Target, the DUF7669 domain-containing protein from Methanoculleus (possibly one domain of it): MVMVTHREILHAARLLVEITGNNEFTPEEIIVVLKCAGSSHPETDIRTEMRRCSVDSPKHHYTTYDYFEDIGRGRYRLIEKGL

Starting binder, a nanobody numbered sequentially along its chain: QVQLVESGGGLVQAGDSLRLSCAASGRIDDDYRMAWFRQAPGKEREFVAAIHLFFGFAYYADSVRGRFTISKDNAKNTVNLRMNSLKSEDTAIYYCAARPVGVGSRSGVLRSYKYWGQGTQVTVSS

Backbone model:
Amino acid sequence: MVMVTHREILHAARLLVEITGNNEFTPEEIIVVLKCAGSSHPETDIRTEMRRCSVDSPKHHYTTYDYFEDIGRGRYRLIEKGL
Amino acid sequence: QVQLVESGGGLVQAGDSLRLSCAASGRIDDDYRMAWFRQAPGKEREFVAAIHLFFGFAYYADSVRGRFTISKDNAKNTVNLRMNSLKSEDTAIYYCAARPVGVGSRSGVLRSYKYWGQGTQVTVSS
């Protein structure tokens, strides 16, 4: 069994920003990238890991990564350590 | 700092296959993307193929699609270019290159690439 990792999420976000030229993305876009890469992770696991890596999320802890900021309406952006 | 070293070039006949390798120093899958470019005598350096090191997505110039395959070997920290059905027009110096991740950085854009290998000569005789 392979769990969703913070690195998979980070690399997917970085790829989206490269492709679009815009530092803004949704969990749905991340899920699409991971599925194209062959991921079988449940969508809920992907969404949860995104929240764990978002600095304003209740799921964010000292053991998680400071990659994202929730900018509202289901949208996120990469911040400092994610960029 | 990234250092790149190509190998595997040589003289082959049209229709033959050849495998180029690019050995990279350091960890580049987090911060960089890798590509192959080539330059024939008297011509500008042109894009051949690129790979997303983490996901393995591959991108190709139209002139090589279906004949060349870019891949990575994580154990050896290398990026490889398998060239099948070689033609005389594939004769060139082949360069391995790396570009940083970032907004506006693109696989096929020469100016996006900051690190380059020394090049390896591929010569295809008829």
């Amino acid at each position: 069994m392979v769990m969703v990792t913070h690195r998979e999420i980070l690399h997917a976000a970085r790829l989206l920003v490269e492709i679009t030229g815009n530092n803004e993305f949704t969990p749905e876009e991340i899920i699409v990238v991971l599925k194209c890469a062959g991921s079988s992770h449940p969508e809920t696991d992907i969404r949860t890991e995104m929240r764990r890596c978002s600095v304003d999320s209740p799921k964010h802890h000292y053991t998680t990564y400071d990659y994202f900021e929730d900018i509202g309406r289901g949208r996120y952006r990469l911040i400092e350590k994610g960029l | 700092q990234v250092q790149l070293v190509e190998s595997g070039g040589g003289l082959v006949q049209a229709g033959d296959s050849l495998r180029l390798s690019c050995a990279a120093s350091g960890r580049i899958d987090d911060d960089y993307r890798m590509a192959w470019f080539r330059q024939a005598p008297g011509k500008e350096r042109e894009f051949v193929a690129a790979i997303h090191l983490f996901f393995g997505f591959a991108y190709y110039a139209d002139s090589v699609r279906g004949r060349f395959t870019i891949s990575k070997d994580n154990a050896k920290n290398t990026v490889n270019l398998r060239m099948n059905s070689l033609k005389s027009e594939d004769t060139a110096i082949y360069y391995c290159a790396a570009r940083p991740v970032g907004v506006g950085s693109r696989s096929g854009v020469l100016r996006s690439y900051k690190y380059w290998g020394q090049g390896t000569q591929v010569t295809v005789s008829s």

The site is mostly helical, with the target's hydrophobic Ala12, Leu15, Val33, Leu34 and Ala37 lying near its charged Arg7, Glu8, Arg14 and Glu18. The starting binder covers the hydrophobic patch with CDR2 and forms salt bridges from CDR1 and CDR3. All structures and rankings here come from computation, with nothing measured in an experiment. Each round makes substitutions in the binder and is compared with the incumbent, the best design so far.

## Round 1: CDR2 and CDR3

Phe57 to Ile, Pro100 to Arg and Val103 to Glu together score far below the starting design. The variant cannot be placed reliably on the target. In the incumbent, Phe57 rests against the target's Leu15, Cys36 and Ala37, Val103 meets the target's Gly21, and Pro100 has no lasting contact. New charges or the loss of proline's rigidity could upset CDR3, but the substitutions cannot be judged separately.

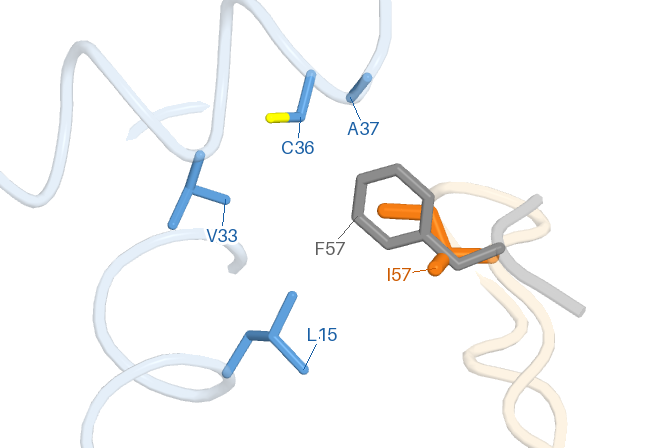
Phe57 to Ile near the target's Leu15, Val33, Cys36 and Ala37, with the old side chain gray, the new one orange and target residues blue. These views use one predicted model apiece and draw its polar contacts as dashes; some don't hold up in repeat predictions, and the text doesn't count them.

## Round 2: all three loops

Arg33 to Phe, Phe57 to Ile and Gly102 to Leu rank higher as a set and become the incumbent. In CDR1, position 33 trades a salt bridge with the target's Glu18 for contact with Leu15 and Glu18. Ile57 keeps only Ala37. Where Gly102 merely grazed Glu18, Leu102 lies against Arg14, Val17 and Glu18 and makes a backbone hydrogen bond to Glu18. The binder's Asp31 also gains contact with Arg14, and its Val101 a backbone hydrogen bond to that residue.

Broader nonpolar coverage of the helix plausibly outweighs the lost salt bridge, though no substitution earns the credit alone. Ile57 is evidently compatible with a better design, which shifts suspicion for round 1 toward Arg100 and Glu103.

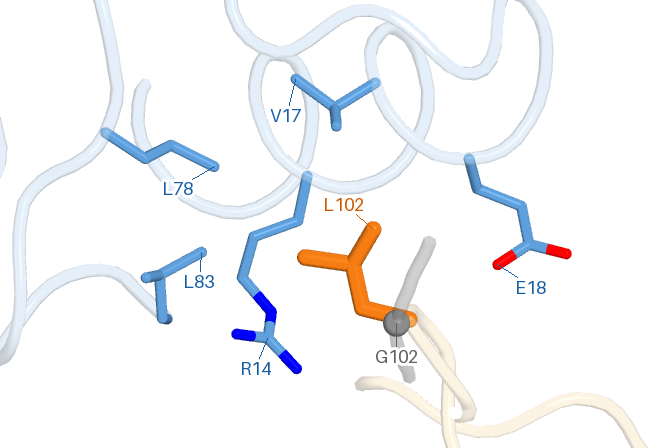
Gly102 to Leu, with the target's Arg14, Val17, Glu18, Leu78 and Leu83.

## Round 3: positions 55, 101 and 103

Phe55 to Leu, Val101 to Asp and Val103 to Arg come out far behind in the prediction, with no dependable binding arrangement. The incumbent's Phe55 sits among the target's His11, Ala12, Leu15, Leu34 and Ala37. Val101 lies against Arg14 and Glu18, and Val103 just brushes Glu18. Aspartate at 101 could be repelled by that glutamate, but this round cannot assign the loss.

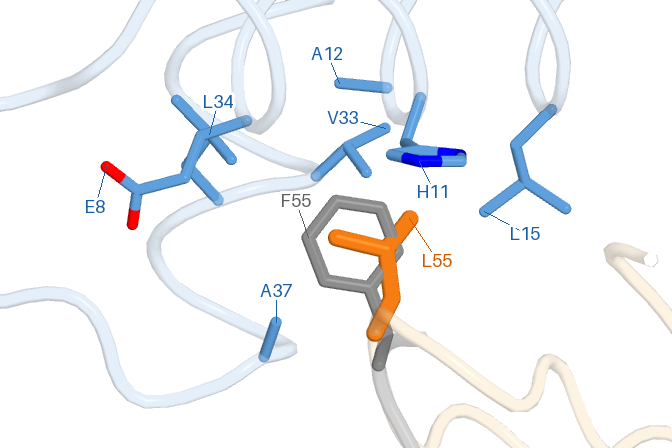
Phe55 to Leu among the target's Glu8, His11, Ala12, Leu15, Val33, Leu34 and Ala37.

## Round 4: position 106

Arg106 to Gly is predicted to be harmless, ranking about level with the incumbent, which stays. Neither residue makes lasting contact with the target from this CDR3 position. The backbone hydrogen bond from the binder's Val101 to the target's Arg14 disappears, suggesting that it is dispensable too.

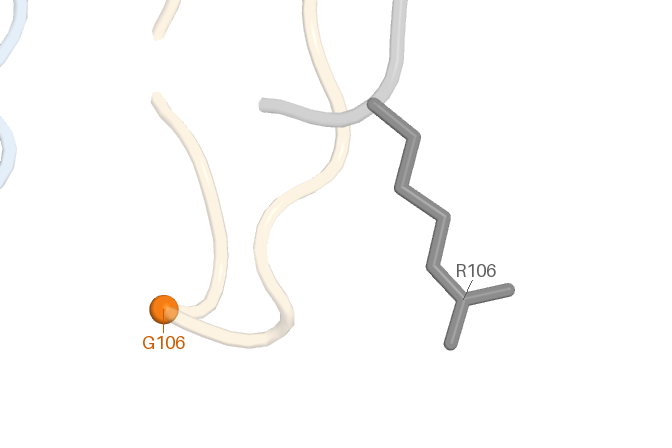
Arg106 to Gly, with the old binder laid onto the new pose and no target residue close enough to draw.

## Round 5: position 101

Val101 to His is predicted to be highly damaging. Histidine still reaches the target's Arg14 but loses valine's contact with Glu18 and its backbone hydrogen bond. The binder's Asp31 and Leu102 also lose packing against Arg14, and its Phe33 leaves Leu15. A larger, polar ring seems to fit poorly here and to dislodge its neighbors.

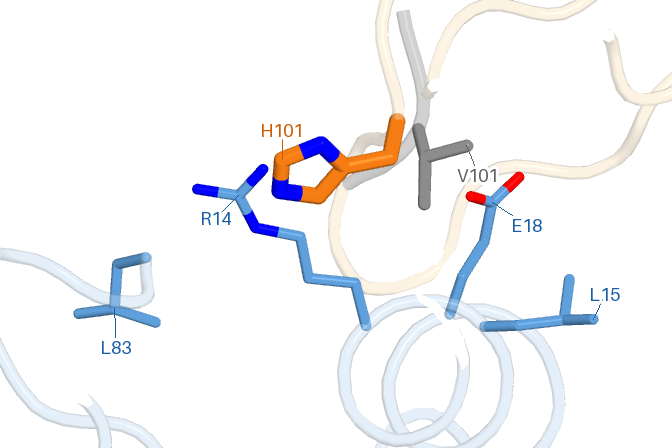
Val101 to His beside the target's Arg14, Leu15, Glu18 and Leu83.

## Round 6: CDR1 and CDR2

With Asp31 to Ser, Phe54 to Asp and Ile57 to Asp, the design ranks far lower and has no well-defined position on the target. Asp31 had a salt bridge with the target's Arg14 and contact with His11. Phe54 covered Arg7, Glu8 and His11, while Ile57 met Ala37. Removing an ion pair and placing carboxylates beside Glu8 and the nonpolar patch could each be costly.

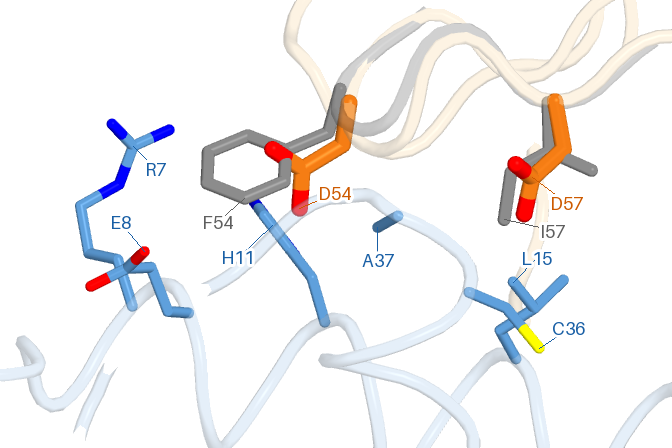
Ile57 to Asp and Phe54 to Asp, laid onto the earlier design's pose near the target's Arg7, Glu8, His11, Leu15, Cys36 and Ala37.

## Round 7: position 31

Asp31 to Asn scores far below the incumbent. Asparagine still touches the target's His11 and Arg14, but the salt bridge with Arg14 is gone. CDR3 shifts as well: the binder's Val101 loses its backbone hydrogen bond, Leu102 leaves Arg14 and Val17, and Val103 picks up Val17 and Leu83. Since the two side chains are nearly the same shape, the negative charge is probably what matters.

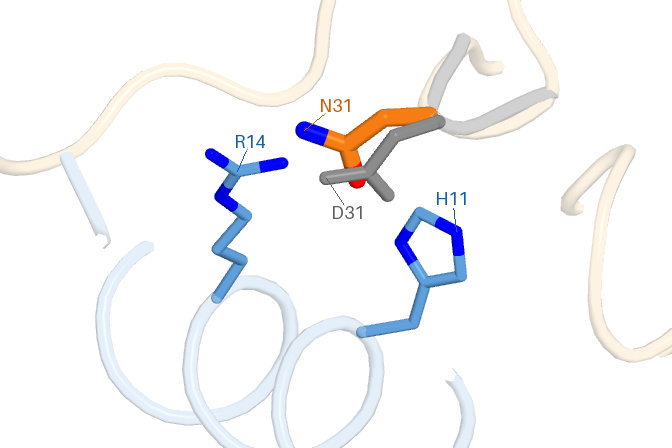
Asp31 to Asn next to the target's His11 and Arg14.

## Round 8: position 55

Phe55 to Lys is predicted to be severely harmful, leaving the binder's placement uncertain. The ring occupied a largely nonpolar pocket formed by the target's His11, Ala12, Leu15, Leu34 and Ala37. Lysine would likely bury a charge there without a good partner.

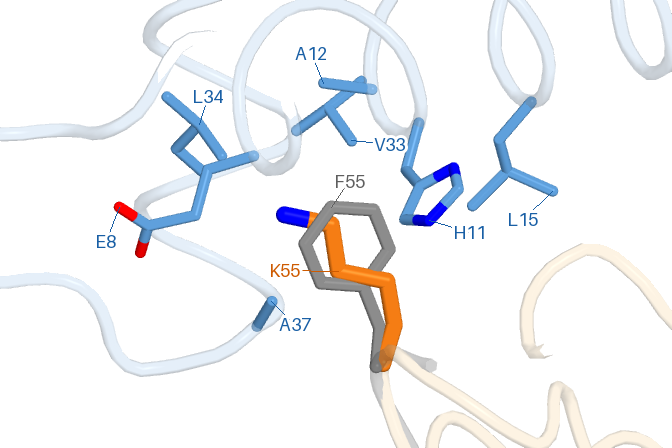
Phe55 to Lys, laid onto the earlier design's pose among the target's Glu8, His11, Ala12, Leu15, Val33, Leu34 and Ala37.

## Round 9: position 101

Val101 to Gln ranks far lower. No trustworthy complex emerges, so nothing shows what replaces valine's contacts with the target's Arg14 and Glu18. Together with histidine, this suggests that the position needs a compact, nonpolar side chain. Although both target residues are charged, their hydrocarbon stems offer a surface that suits valine.

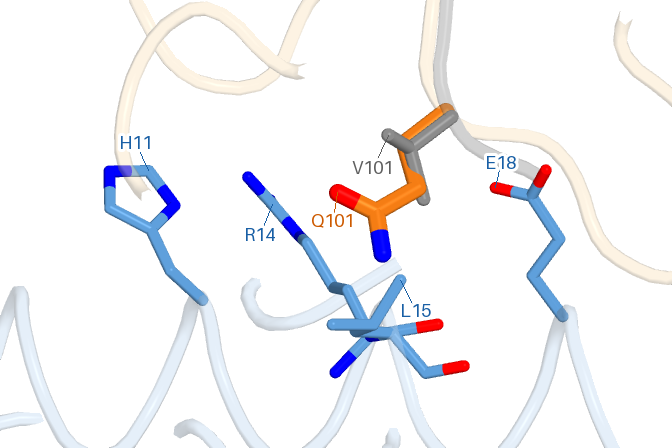
Val101 to Gln with the target's His11, Arg14, Leu15 and Glu18.

## Round 10: positions 33, 59 and 99

Phe33 to Tyr, Tyr59 to Val and Arg99 to Gly come out far behind in the prediction, without a convincing fit to the target. Phe33 lay against the target's Leu15 and Glu18, Tyr59 skimmed Leu15 and Ile19, and Arg99 formed a salt bridge with Glu18. Losing that bridge is a plausible cause, as is crowding from the new hydroxyl at 33, but neither is isolated.

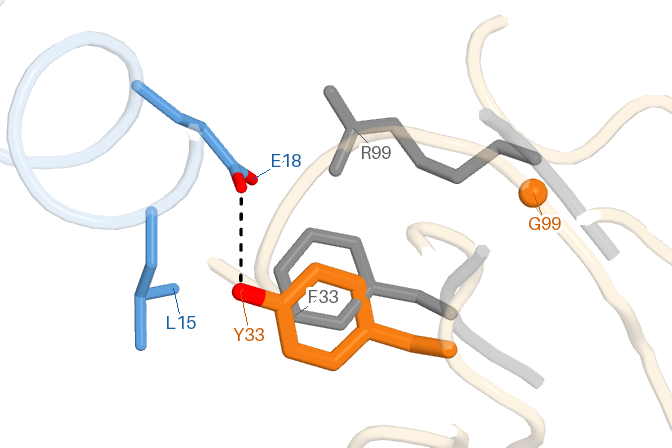
Phe33 to Tyr and Arg99 to Gly near the target's Leu15 and Glu18.

## Round 11: position 55

Phe55 to Leu, on its own, is predicted to be advantageous and becomes the incumbent. Leucine keeps the target's His11, Leu15 and Ala37 while giving up Ala12 and Leu34. Elsewhere, the binder's His52 gains His11, Ile57 gains Cys36 and Val103 gains Arg14. Phe33 loses Glu18, Leu102 loses Arg14, and Val101's backbone hydrogen bond goes.

The smaller hydrophobic side chain may let CDR2 settle more comfortably. This result also points to Asp101, Arg103 or both as the trouble in round 3, where the same leucine was present.

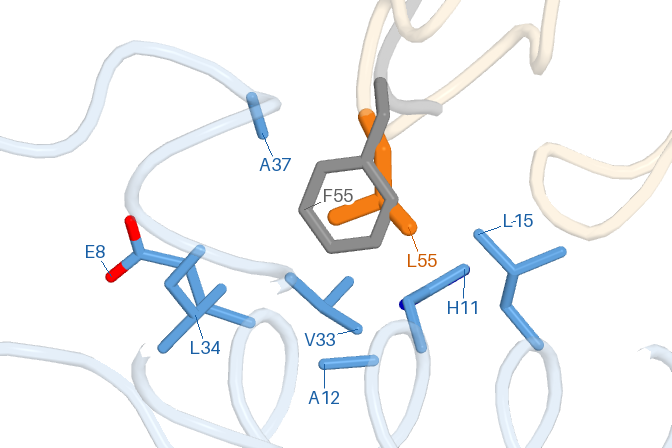
Phe55 to Leu with the target's Glu8, His11, Ala12, Leu15, Val33, Leu34 and Ala37.

## Round 12: position 100

Pro100 to His scores far below the new incumbent. Proline only grazes the target's Glu18, and histidine makes no stable contact. Along CDR3, however, Val101 loses Glu18, Leu102 loses its backbone hydrogen bond to Glu18 while gaining Arg14 and Leu83, and Val103 loses Arg14. Proline probably serves by holding the loop in shape, which would also fit round 1.

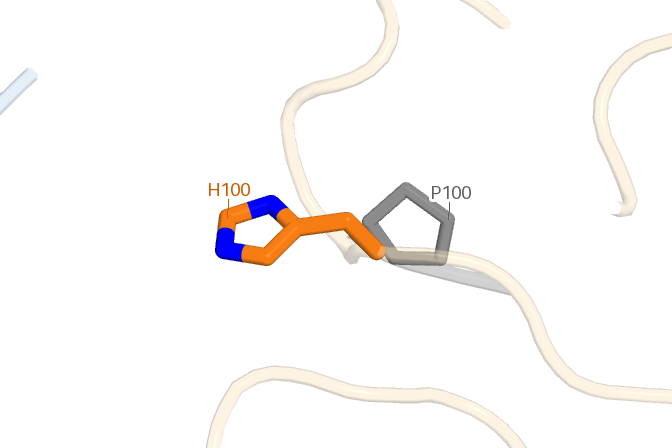
Pro100 to His, with no target residue near enough to draw.

## Round 13: position 59

Tyr59 to Asp is predicted to be tolerated, scoring about the same, and the incumbent stays. Tyrosine's faint contact with the target's Leu15 and Ile19 vanishes, and aspartate adds none. This edge of CDR2 appears to contribute little, making Val59 a less likely cause of the loss in round 10.

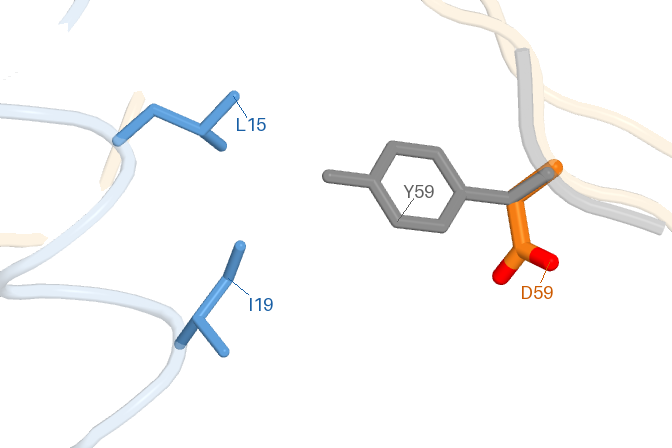
Tyr59 to Asp near the target's Leu15 and Ile19.

## Round 14: positions 55, 57 and 103

The combination of Leu55 to Arg, Ile57 to Met and Val103 to Tyr ranks far lower, and its position on the target is unresolved. Leu55 met the target's His11, Leu15 and Ala37, Ile57 met Cys36 and Ala37, and Val103 met Arg14 and Val17. Arginine in the nonpolar pocket recalls the lysine of round 8, though the other substitutions may contribute.

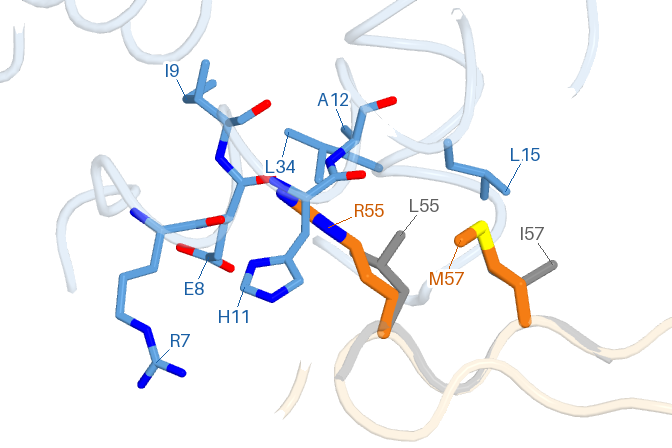
Leu55 to Arg and Ile57 to Met, laid onto the earlier design's pose near the target's Arg7, Glu8, Ile9, His11, Ala12, Leu15 and Leu34.

## Round 15: positions 54, 55 and 106

Phe54 to His, Leu55 to Met and Arg106 to Asp are together predicted to be very damaging, and no reliable complex forms in the model. Arg106 had only a glancing contact with the target's Gly21 and proved dispensable earlier. A more polar ring over the target's Arg7, Glu8 and His11, or a more flexible chain in Leu55's pocket, seems likelier to be responsible.

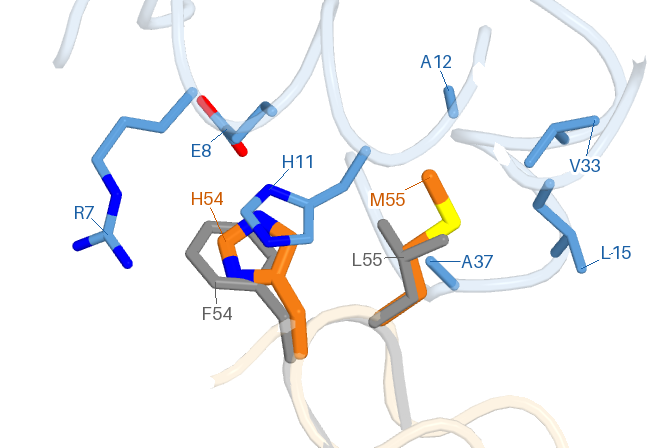
Leu55 to Met and Phe54 to His, laid onto the earlier design's pose near the target's Arg7, Glu8, His11, Ala12, Leu15, Val33 and Ala37.

## Round 16: position 55

Leu55 to Ile comes out far behind in the prediction. Isoleucine keeps the target's His11 and reaches Ala12, but loses Leu15 and Ala37, which both leucine and phenylalanine touch. Branching next to the backbone probably keeps it from spanning the pocket, so hydrophobicity alone appears insufficient.

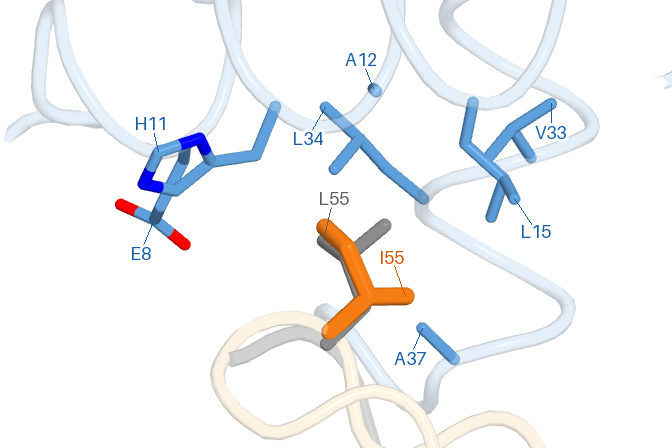
Leu55 to Ile among the target's Glu8, His11, Ala12, Leu15, Val33, Leu34 and Ala37.

## The resulting design

The best design is the incumbent from round 11: QVQLVESGGGLVQAGDSLRLSCAASGRIDDDYFMAWFRQAPGKEREFVAAIHLFLGIAYYADSVRGRFTISKDNAKNTVNLRMNSLKSEDTAIYYCAARPVLVGSRSGVLRSYKYWGQGTQVTVSS

It carries Arg33 to Phe, Phe55 to Leu, Phe57 to Ile and Gly102 to Leu. It ranks far higher than the start, and its predicted interface is moderately confident.

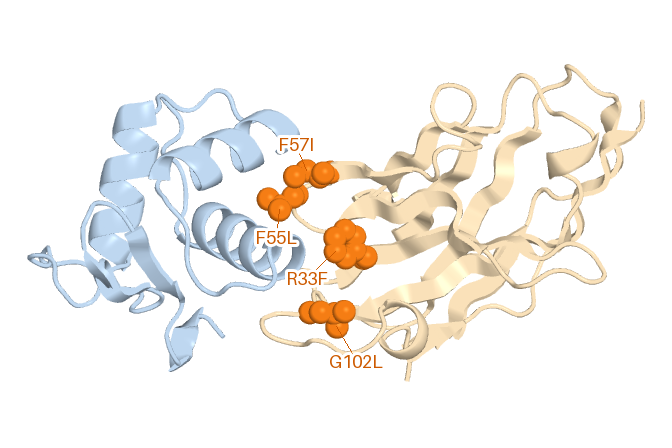
The final complex, with the target pale blue, the binder pale orange and side chains that differ from the start as orange spheres.

## What this target wants

The predictions favor a hydrophobic side chain at binder position 55 that reaches the target's Leu15 and Ala37, with leucine ahead of phenylalanine. They also favor a negative charge at 31 facing the target's Arg14, compact valine at 101 against Arg14 and Glu18, and proline at 100, apparently to shape CDR3.

The binder's Phe33, Ile57 and Leu102 add nonpolar contact but are supported only as a group. Phe54, Val103 and the salt bridge from Arg99 to the target's Glu18 look worth keeping, though they change only alongside other substitutions. The bridge from Asp30 to the target's Arg7 is untested, while positions 59 and 106 show room for variation.

The predictions argue against a positive charge or isoleucine at 55, larger polar residues at 101, replacing Pro100 and neutralizing Asp31.